Mutating a minibinder against an alpha/beta fold hydrolase

The target, an alpha/beta fold hydrolase from Alphaproteobacteria: MGAATLSGTARGEVASSTLVSRVFSSPRHTTHYLESGPVGGPLIIFLHGFPSLSLIWRAQMDAFAADGWHCIAPDMRGYGGSSAPSNKDAYAMKEIVADMVELHDHLGGKPAIWVGHDWGSIVTGAVAT

The starting binder: QHHFFDFGGEKLSPEDMRKIFRVIARLLYKIREQYAGADRRNIIVVIEFKGDKVILTVIINKDGKQEVRRLEYTIKELYELAKQL

Here is the predicted structure of the unmutated complex.
């Protein structure tokens, strides 16, 4: 509140370099994800591989956010802050794709760039329908 | 602690990696603009790191048709593009 001068409030941090943790829950799944960049920017979603976490994308998210992208990096099913059911059938490809479809709809369903390595088939499956 | 991609035995500084990803971001921005009328959920870019190469596979659905474009760059090519930006 002390930075109430109109010009003085610009001394804050560089917003494009700040990752924010978010959680989205549906009846079937909870996804934790990292977010950076301007909300109105073009949407880009980074999918990590095994074994990994959303945080592996921090450097890439910082670079894309600095160029105006709205960046999202979820923890995939079974990892980090996302749902981690104990039974193997819960990790079928269709469940992982459904998680990503639900997340995309939660974000507004607008066109997105999906980025992944090692998990290219999952990214393809998420948007093939 | 940062993860660095090993590109043919060269280790890139964090500054160089940021420059390279900014080049990639601008390339993807141009691709997205070219397909502004595409289906809202069907612009997919798969990035593969193979040795010293970065492979971008872009899959776009528009008007019921699918277009696939493959762009391949070495790290050296990305460095040269970065100098132009």
């Amino acid at each position: 509140m002390g930075a109430a001068t109109l010009s003085g409030t610009a001394r804050g941090e560089v917003a494009s370099s700040t990752l924010v943790s978010r959680v989205f829950s549906s009846p079937r799944h909870t996804t934790h994800y990292l977010e950076s960049g301007p909300v109105g920017g073009p949407l880009i979603i980074f999918l990590h591989g095994f074994p990994s976490l959303s945080l592996i994308w921090r450097a890439q998210m910082d670079a894309f956010a600095a160029d105006g992208w709205h960046c999202i990096a979820p923890d995939m099913r079974g990892y980090g802050g996302s749902s981690a059911p104990s039974n193997k059938d819960a990790y079928a490809m269709k469940e992982i794709v459904a998680d990503m479809v639900e997340l995309h709809d939660h974000l507004g369903g607008k066109p997105a760039i999906w980025v992944g390595h090692d998990w290219g088939s999952i990214v393809t499956g998420a948007v093939a329908t | 602690q940062h993860h660095f991609f090993d590109f043919g035995g060269e280790k890139l500084s964090p500054e160089d990696m940021r420059k390279i990803f900014r080049v990639i971001a601008r390339l993807l921005y141009k691709i997205r603009e070219q397909y502004a009328g595409a289906d809202r959920r069907n612009i997919i870019v798969v990035i593969e790191f193979k040795g010293d190469k970065v492979i971008l596979t872009v899959i776009i659905n528009k008007d019921g048709k699918q277009e696939v474009r493959r762009l391949e760059y070495t790290i050296k090519e990305l460095y040269e593009l970065a100098k132009q930006l």

Every structure and outcome here is computed, with no assay behind any of them.

Trial 1: what does p.Ile44Pro do in the binder's third strand?

Prediction: It underperforms the starting design in silico. Ile44 rests against target Trp114 and Thr124, whereas the proline variant has no reliable placement. Proline lacks a backbone NH and suits strands poorly, so it probably distorts the segment that pairs with the target. The starting design remains the baseline.

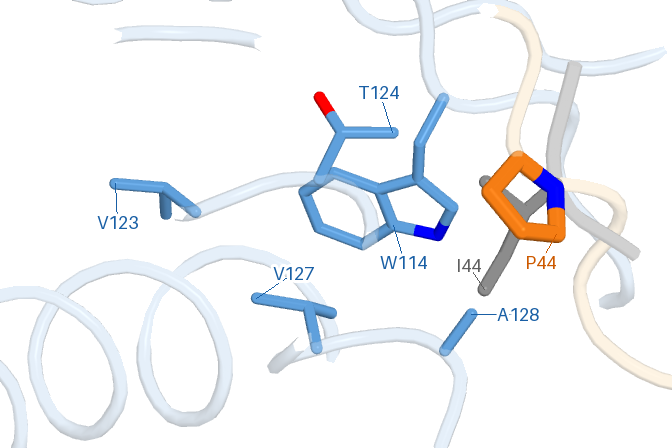
p.Ile44Pro near target Trp114 and Thr124, with the old side chain gray, the new one orange and target residues blue. The close-ups each come from a single predicted structure, whose polar contacts are dashed; some don't hold up in repeat predictions, and the text doesn't count them.

Trial 2: how does p.Arg18Lys fare in the first helix?

Prediction: It matches the baseline in silico and is not kept. Both side chains only graze target Ala63, so exchanging one flexible cation for another plausibly matters little. Binder Arg41 gains a hydrogen bond to the backbone of target Val127, without evident benefit.

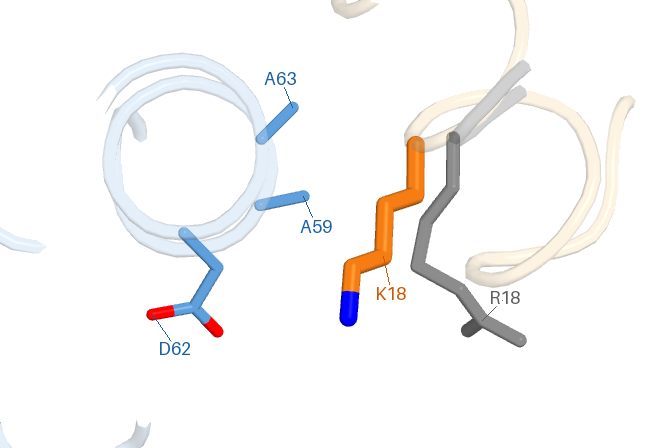
p.Arg18Lys near target Ala59, Asp62 and Ala63.

Trial 3: what follows from adding a hydroxyl to the third strand with p.Phe49Tyr?

Prediction: The variant outperforms in silico and becomes the baseline. Phe49 lies against target His117, while tyrosine merely brushes target Gln60. The binder repositions: its Phe21 reaches target Ala59, and its Asn42 meets target Trp114 and hydrogen-bonds to the Ala112 backbone, although binder Ile44 leaves Trp114. The gain may come from this reseating more than from tyrosine's own contact.

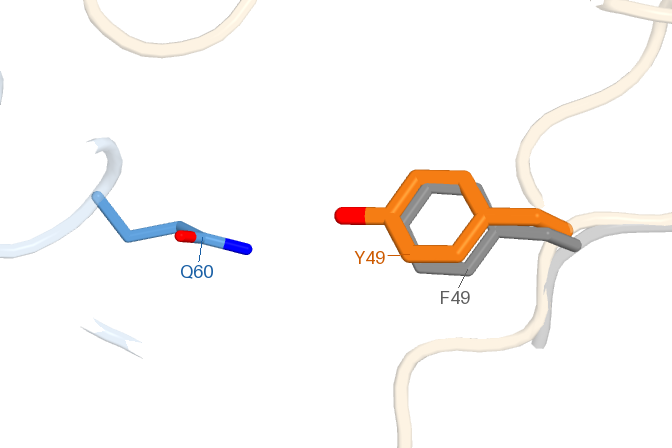
p.Phe49Tyr near target Gln60, with the old binder laid onto the new pose.

Trial 4: what about p.Ala25Ile in the first helix?

Prediction: It underperforms by a large margin in silico and is dropped. Ala25 sits against target Phe64, and with isoleucine no dependable complex emerges. A methyl group probably fills the available space, so a larger side chain would hold the helix off the target.

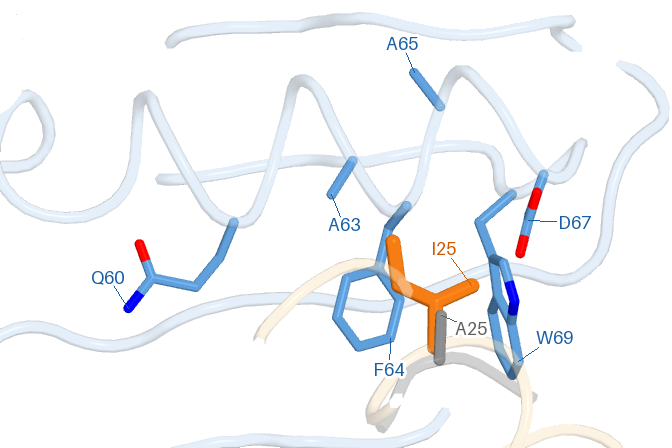
p.Ala25Ile near target Phe64, Asp67 and Trp69, with the variant laid onto the earlier pose.

Trial 5: how does the helix respond to p.Arg18Tyr?

Prediction: This mutation outperforms in silico and joins the baseline. Where arginine only skims target Ala63, tyrosine settles against it. Binder Arg22 also gains packing with target Ala66 and Asp67, and binder Ala25 a backbone hydrogen bond to target Trp69. A broad ring probably covers the small alanine better than a flexible chain does, helping to seat the helix.

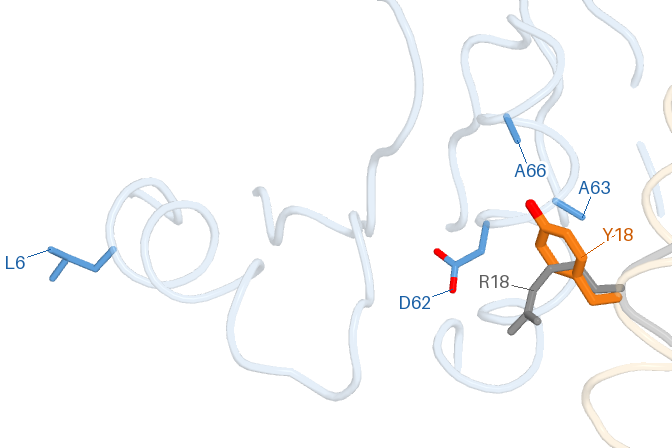
p.Arg18Tyr near target Asp62, Ala63 and Ala66.

Trial 6: one helical turn along, what does p.Arg22Tyr do?

Prediction: In silico it underperforms heavily, so arginine stays. Arg22 lies along target Ala63, Ala66 and Asp67 and forms a salt bridge with that aspartate. The tyrosine variant cannot be placed with confidence. A rigid, neutral ring presumably cannot replace a side chain that supplies both packing and positive charge.

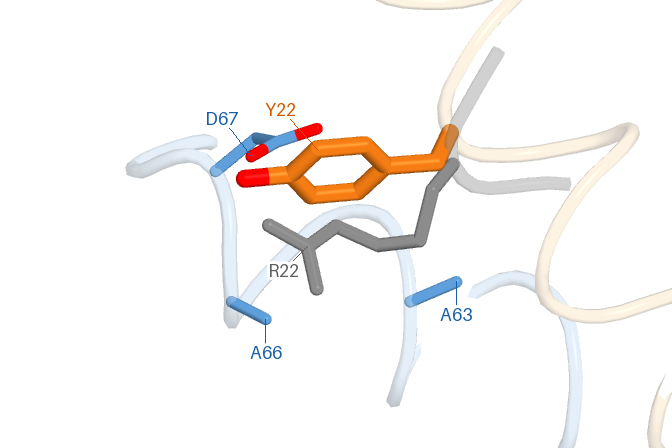
p.Arg22Tyr near target Ala63, Ala66 and Asp67.

Trial 7: what happens with p.Arg32Gly + p.Ile44Thr, in helix and strand respectively?

Prediction: The pair underperforms in silico and is discarded. Arg32 leans on target Pro42 and Trp69, while glycine keeps no stable contact. Ile44, by now against target Thr124, Gly125 and Ala128, gives way to a threonine that only grazes Trp114, Thr124 and Ala128. The binder shifts, and its Asn42 loses a hydrogen bond to target Trp114. Both sites lose packing, so neither can be singled out.

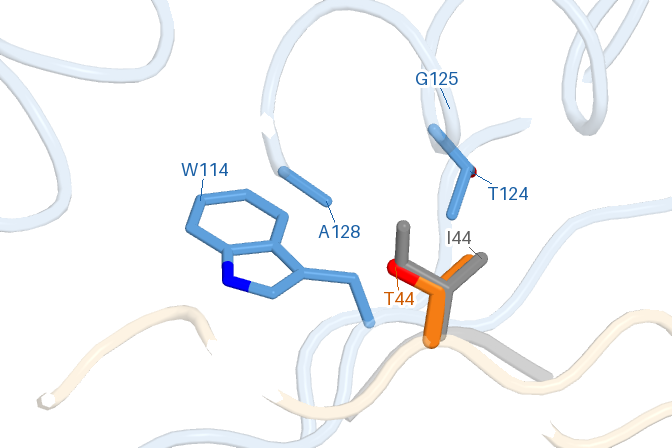
The p.Ile44Thr mutation near target Trp114, Thr124, Gly125 and Ala128.

Trial 8: how does the strand take p.Tyr49Ile?

Prediction: The result underperforms sharply in silico, and tyrosine is retained. In the current baseline Tyr49 rests on target His117, which isoleucine scarcely reaches. As the binder moves, its Ile44 returns to target Trp114, but its Asn42 loses its hold on both Trp114 and Ala112. The ring may therefore help set the position of the whole strand.

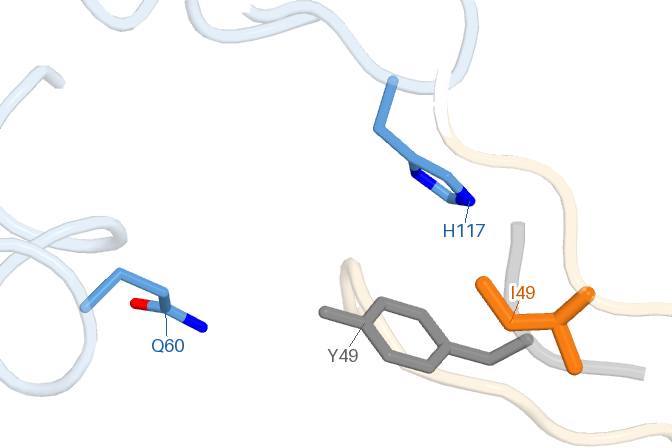
p.Tyr49Ile near target Gln60 and His117.

Trial 9: what comes of placing a charge in the strand with p.Val46Lys?

Prediction: It runs level with the baseline in silico and is not adopted. Valine lightly touches target Gly116 and His117, and lysine only Gly116. The pose changes and binder Ile47 loses its backbone hydrogen bond to Gly116, at no clear cost. The side chain here seems to contribute little.

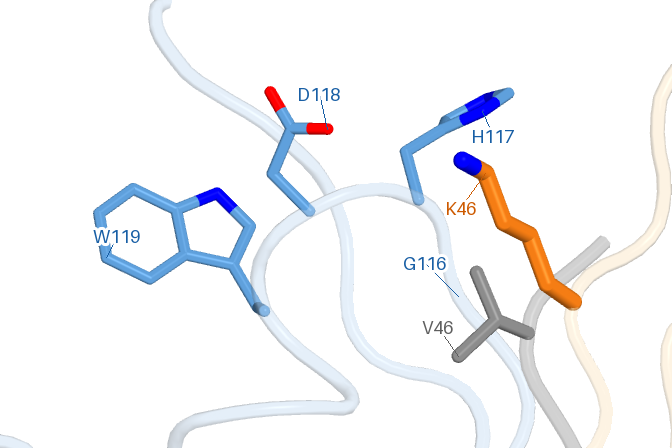
p.Val46Lys near target Gly116, His117 and Asp118.

Trial 10: what is the effect of p.Arg32Gln in the helix?

Prediction: Glutamine underperforms in silico, leaving the baseline unchanged. Arginine's packing with target Pro42 and Trp69 fades to glancing contact with these and Ile113. In the altered pose, binder Tyr29 gains contacts with target Asp67, and binder Ile44 replaces Asn42 against target Trp114. As the earlier glycine also suggests, arginine's long chain probably matters for covering this nonpolar patch.

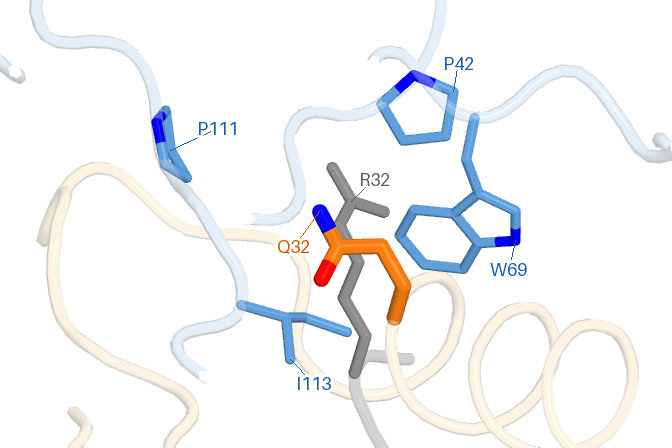
p.Arg32Gln near target Pro42, Trp69 and Ile113.

Trial 11: how do two conservative strand mutations, p.Val45Ile + p.Glu48Asp, compare?

Prediction: Together they underperform in silico and are set aside. Ile45 keeps valine's packing with target Ile113 but loses its backbone hydrogen bonds to Trp114 and Gly116. Position 48 swaps a faint contact with target Asp118 for one with His117. The binder shifts, gaining a few contacts elsewhere while its Asn42 releases target Ala112 and Trp114. Disturbed strand pairing is a likely cause, though either mutation could be responsible.

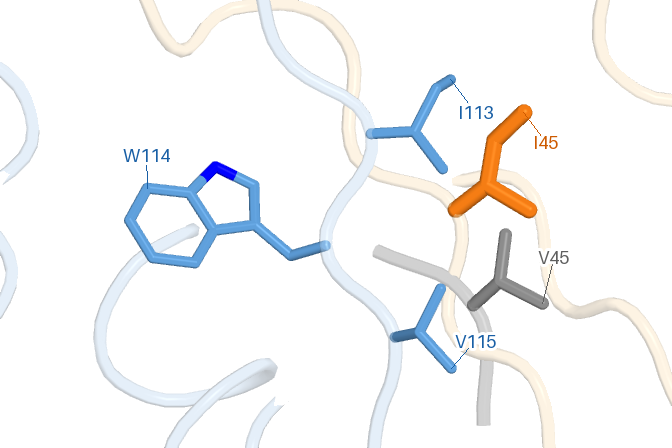
The p.Val45Ile mutation near target Ile113, Trp114 and Val115.

Trial 12: what results from p.Leu28Ile + p.Tyr49Arg, in helix and strand?

Prediction: This combination underperforms severely in silico and is not kept. Ile28 preserves leucine's contacts with target Phe64 and Trp69 and adds Ile113, but Arg49 gives up tyrosine's contact with His117 and finds no lasting partner. The pose moves, bringing binder Phe5 to target Trp57. Losing the ring at 49 fits trial 8, although a cost from Ile28 cannot be excluded.

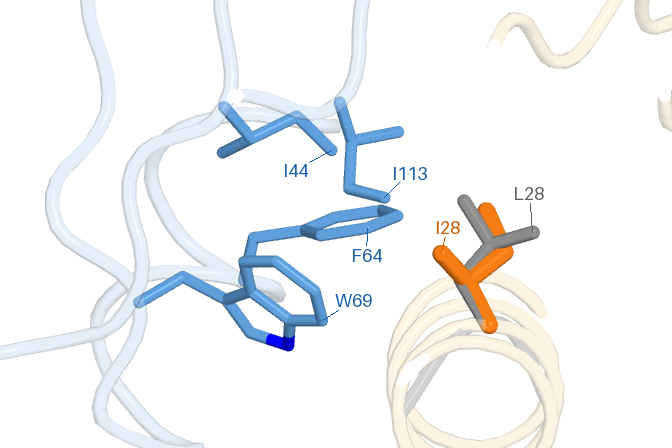
The p.Leu28Ile mutation near target Phe64, Trp69 and Ile113.

Trial 13: what does a flexible side chain do in the helix, with p.Ala25Met?

Prediction: Methionine underperforms greatly in silico, so alanine stays. Ala25 touches target Phe64 and makes a backbone hydrogen bond to Trp69, while the variant yields no trustworthy pose. Since branched isoleucine and unbranched methionine fare alike, size is the likely obstacle.

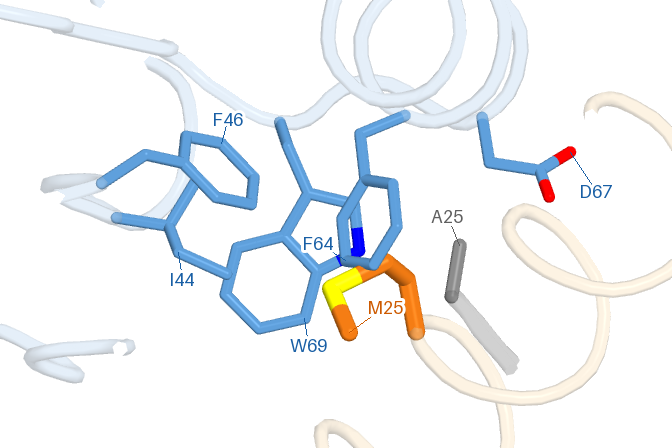
p.Ala25Met near target Phe64, Asp67 and Trp69, with the variant laid onto the earlier pose.

Trial 14: and p.Leu28Pro, in the same helix?

Prediction: It underperforms by a wide margin in silico and is dropped. Leu28 nestles against target Phe64 and Trp69, and with proline the binder's placement becomes uncertain. Proline probably kinks the helix while also withdrawing a hydrophobic side chain from those aromatic rings.

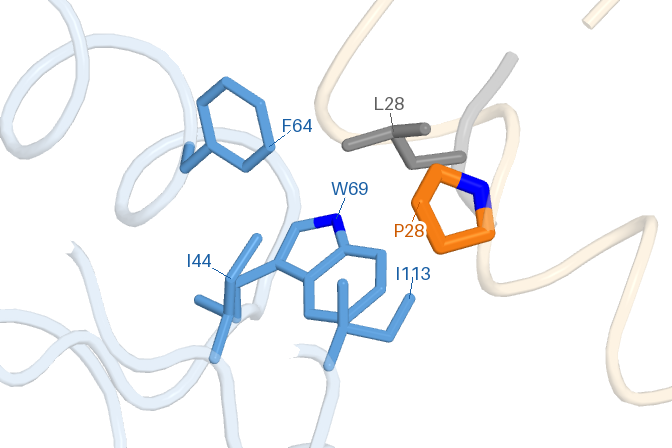
p.Leu28Pro near target Phe64, Trp69 and Ile113, with the variant laid onto the earlier pose.

Trial 15: how do rings in both helix and strand fare, with p.Arg22Phe + p.Val46Tyr?

Prediction: The double mutant underperforms markedly in silico and is discarded. With no reliable pose, neither Arg22's packing and salt bridge to target Asp67 nor Val46's light contacts with target Gly116 and His117 have a clear replacement. Trial 6 suggests that losing Arg22 could suffice, leaving the effect of Tyr46 unknown.

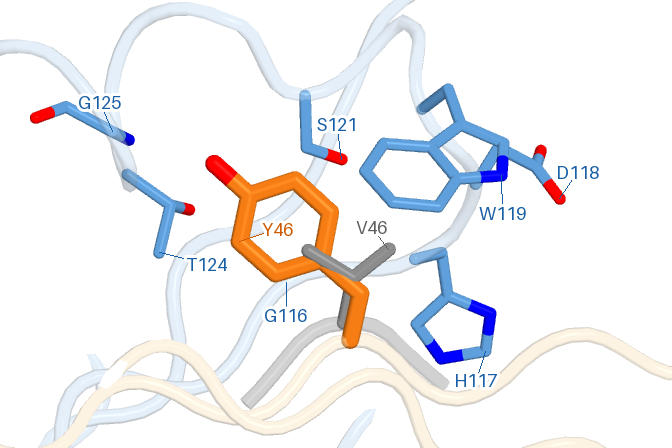
The p.Val46Tyr mutation near target Gly116, His117 and Ser121, with the variant laid onto the earlier pose.

Trial 16: what do p.Ile44Ala + p.Ile47Glu do to the strand?

Prediction: They outperform in silico, and both enter the baseline. Ala44 keeps target Thr124 but relinquishes Gly125 and Ala128, and binder Asn42 now reaches Ala128. Glu47 retains the backbone hydrogen bond to target Gly116 and trades isoleucine's packing on Val115 for packing and a hydrogen bond with His117. A carboxylate suits histidine, and alanine may leave Asn42 more room, but neither mutation is tested alone.

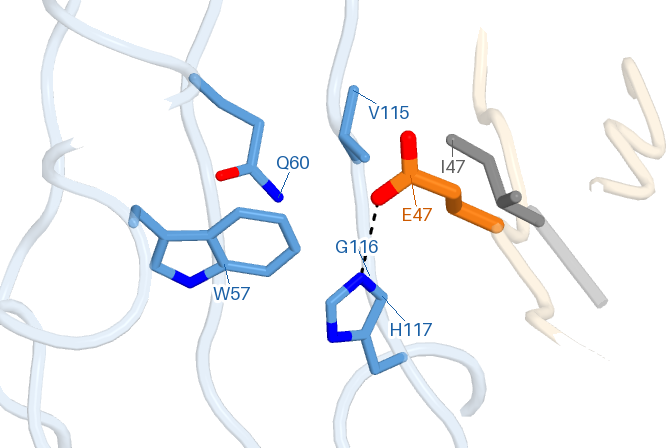
The p.Ile47Glu mutation near target Val115, Gly116 and His117.

Trial 17: what happens in the loop before the strand with p.Asn42Leu?

Prediction: Leucine underperforms in silico, so asparagine remains. Both lie against target Trp114 and Ala128, and leucine adds Val127, but the hydrogen bond to the Ala112 backbone disappears. The binder shifts, with its Glu47 reaching target Val115 and its Asn61 bonding to the backbone of target Ala128. These gains apparently do not repay the loss of a polar anchor.

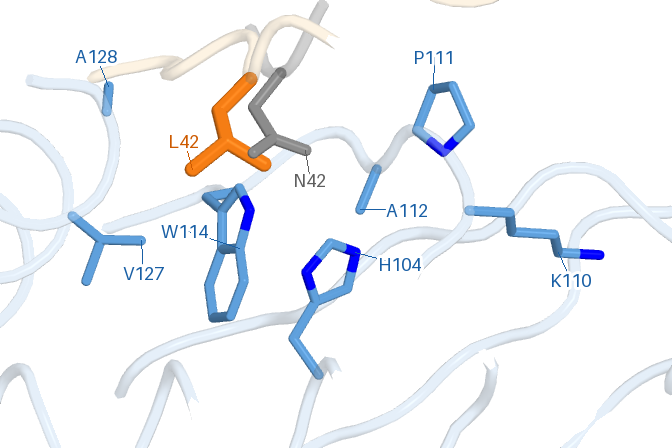
p.Asn42Leu near target Ala112, Trp114, Val127 and Ala128.

Trial 18: what is the outcome of p.Tyr18Ala in the helix?

Prediction: In silico, alanine underperforms and is not adopted. Tyr18 covers target Asp62 and Ala63, whereas alanine hardly reaches Ala63. In the shifted pose, binder Arg22 loses packing with target Ala66 and Asp67, and binder Asn42 its bond to target Ala112, though binder Arg40 gains contacts with target Gly109 and Ala112. This supports the idea that the ring helps seat the helix.

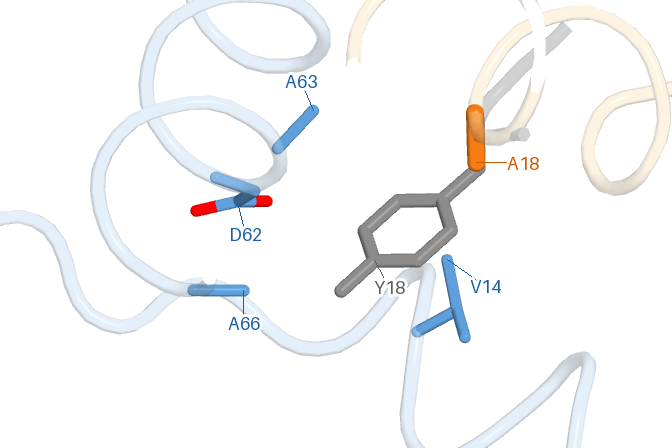
p.Tyr18Ala near target Asp62, Ala63 and Ala66.

Trial 19: what does p.Ile24Leu change in the helix?

Prediction: It ties with the baseline in silico and is not carried forward. Leucine sits more fully against target Phe64 than isoleucine does, and binder Ala25 gains contact with target Asp67. The contacts do not explain why this brings no gain.

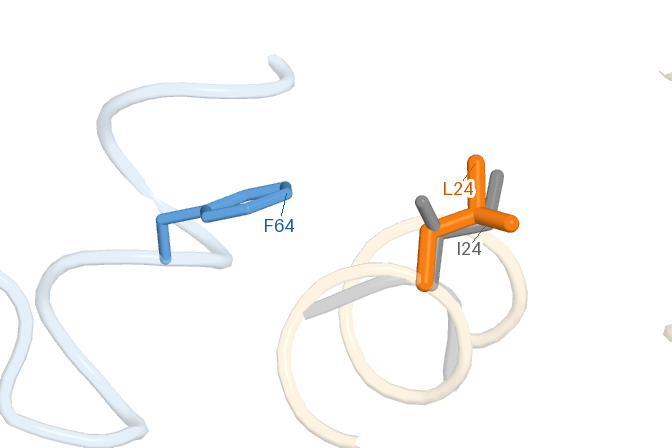
p.Ile24Leu near target Phe64.

The best design comes from trial 16 and carries p.Arg18Tyr + p.Ile44Ala + p.Ile47Glu + p.Phe49Tyr. It far outperforms the starting binder in silico, with a confidently predicted interface.

Its sequence: QHHFFDFGGEKLSPEDMYKIFRVIARLLYKIREQYAGADRRNIAVVEEYKGDKVILTVIINKDGKQEVRRLEYTIKELYELAKQL

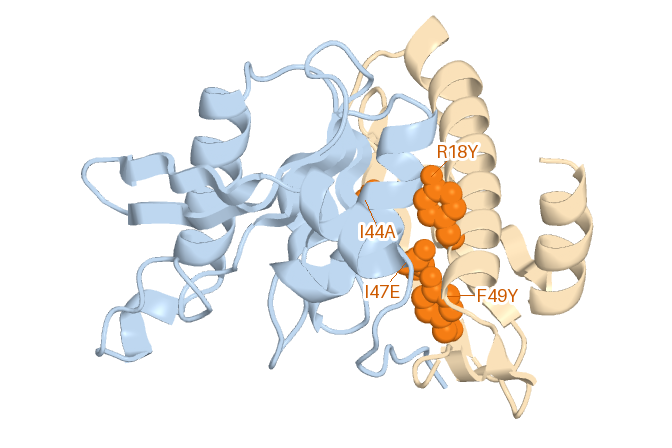
The final complex, with the target pale blue, the binder pale orange and the side chains that differ from the start as orange spheres.

What, then, does this target want from a binder? The predictions favor a helix lying close along target residues 59 to 69. On the binder, that means an aromatic ring at 18 over target Asp62 and Ala63, arginine at 22 pairing with Asp67, tiny alanine at 25 against Phe64, leucine at 28 against Phe64 and Trp69, and long arginine at 32 over Pro42 and Trp69. Binder Phe21, Arg26 and Tyr29 complete this face, though no trial varies them.

They also favor a strand whose residues 43, 45 and 47 pair through their backbones with target Ala112, Trp114 and Gly116. Binder Asn42 supplies a hydrogen bond at its entrance and Val45 packs with target Ile113. Ala44 and Glu47, the latter bonding to target His117, are supported as a pair. Tyrosine is preferred at 49, perhaps indirectly, as it is not among the final design's main contacts.

The predictions weigh against proline in either element, bulk at 25, a ring at 22, shorter side chains at 32, leucine at 42, and losing the ring at 18 or 49.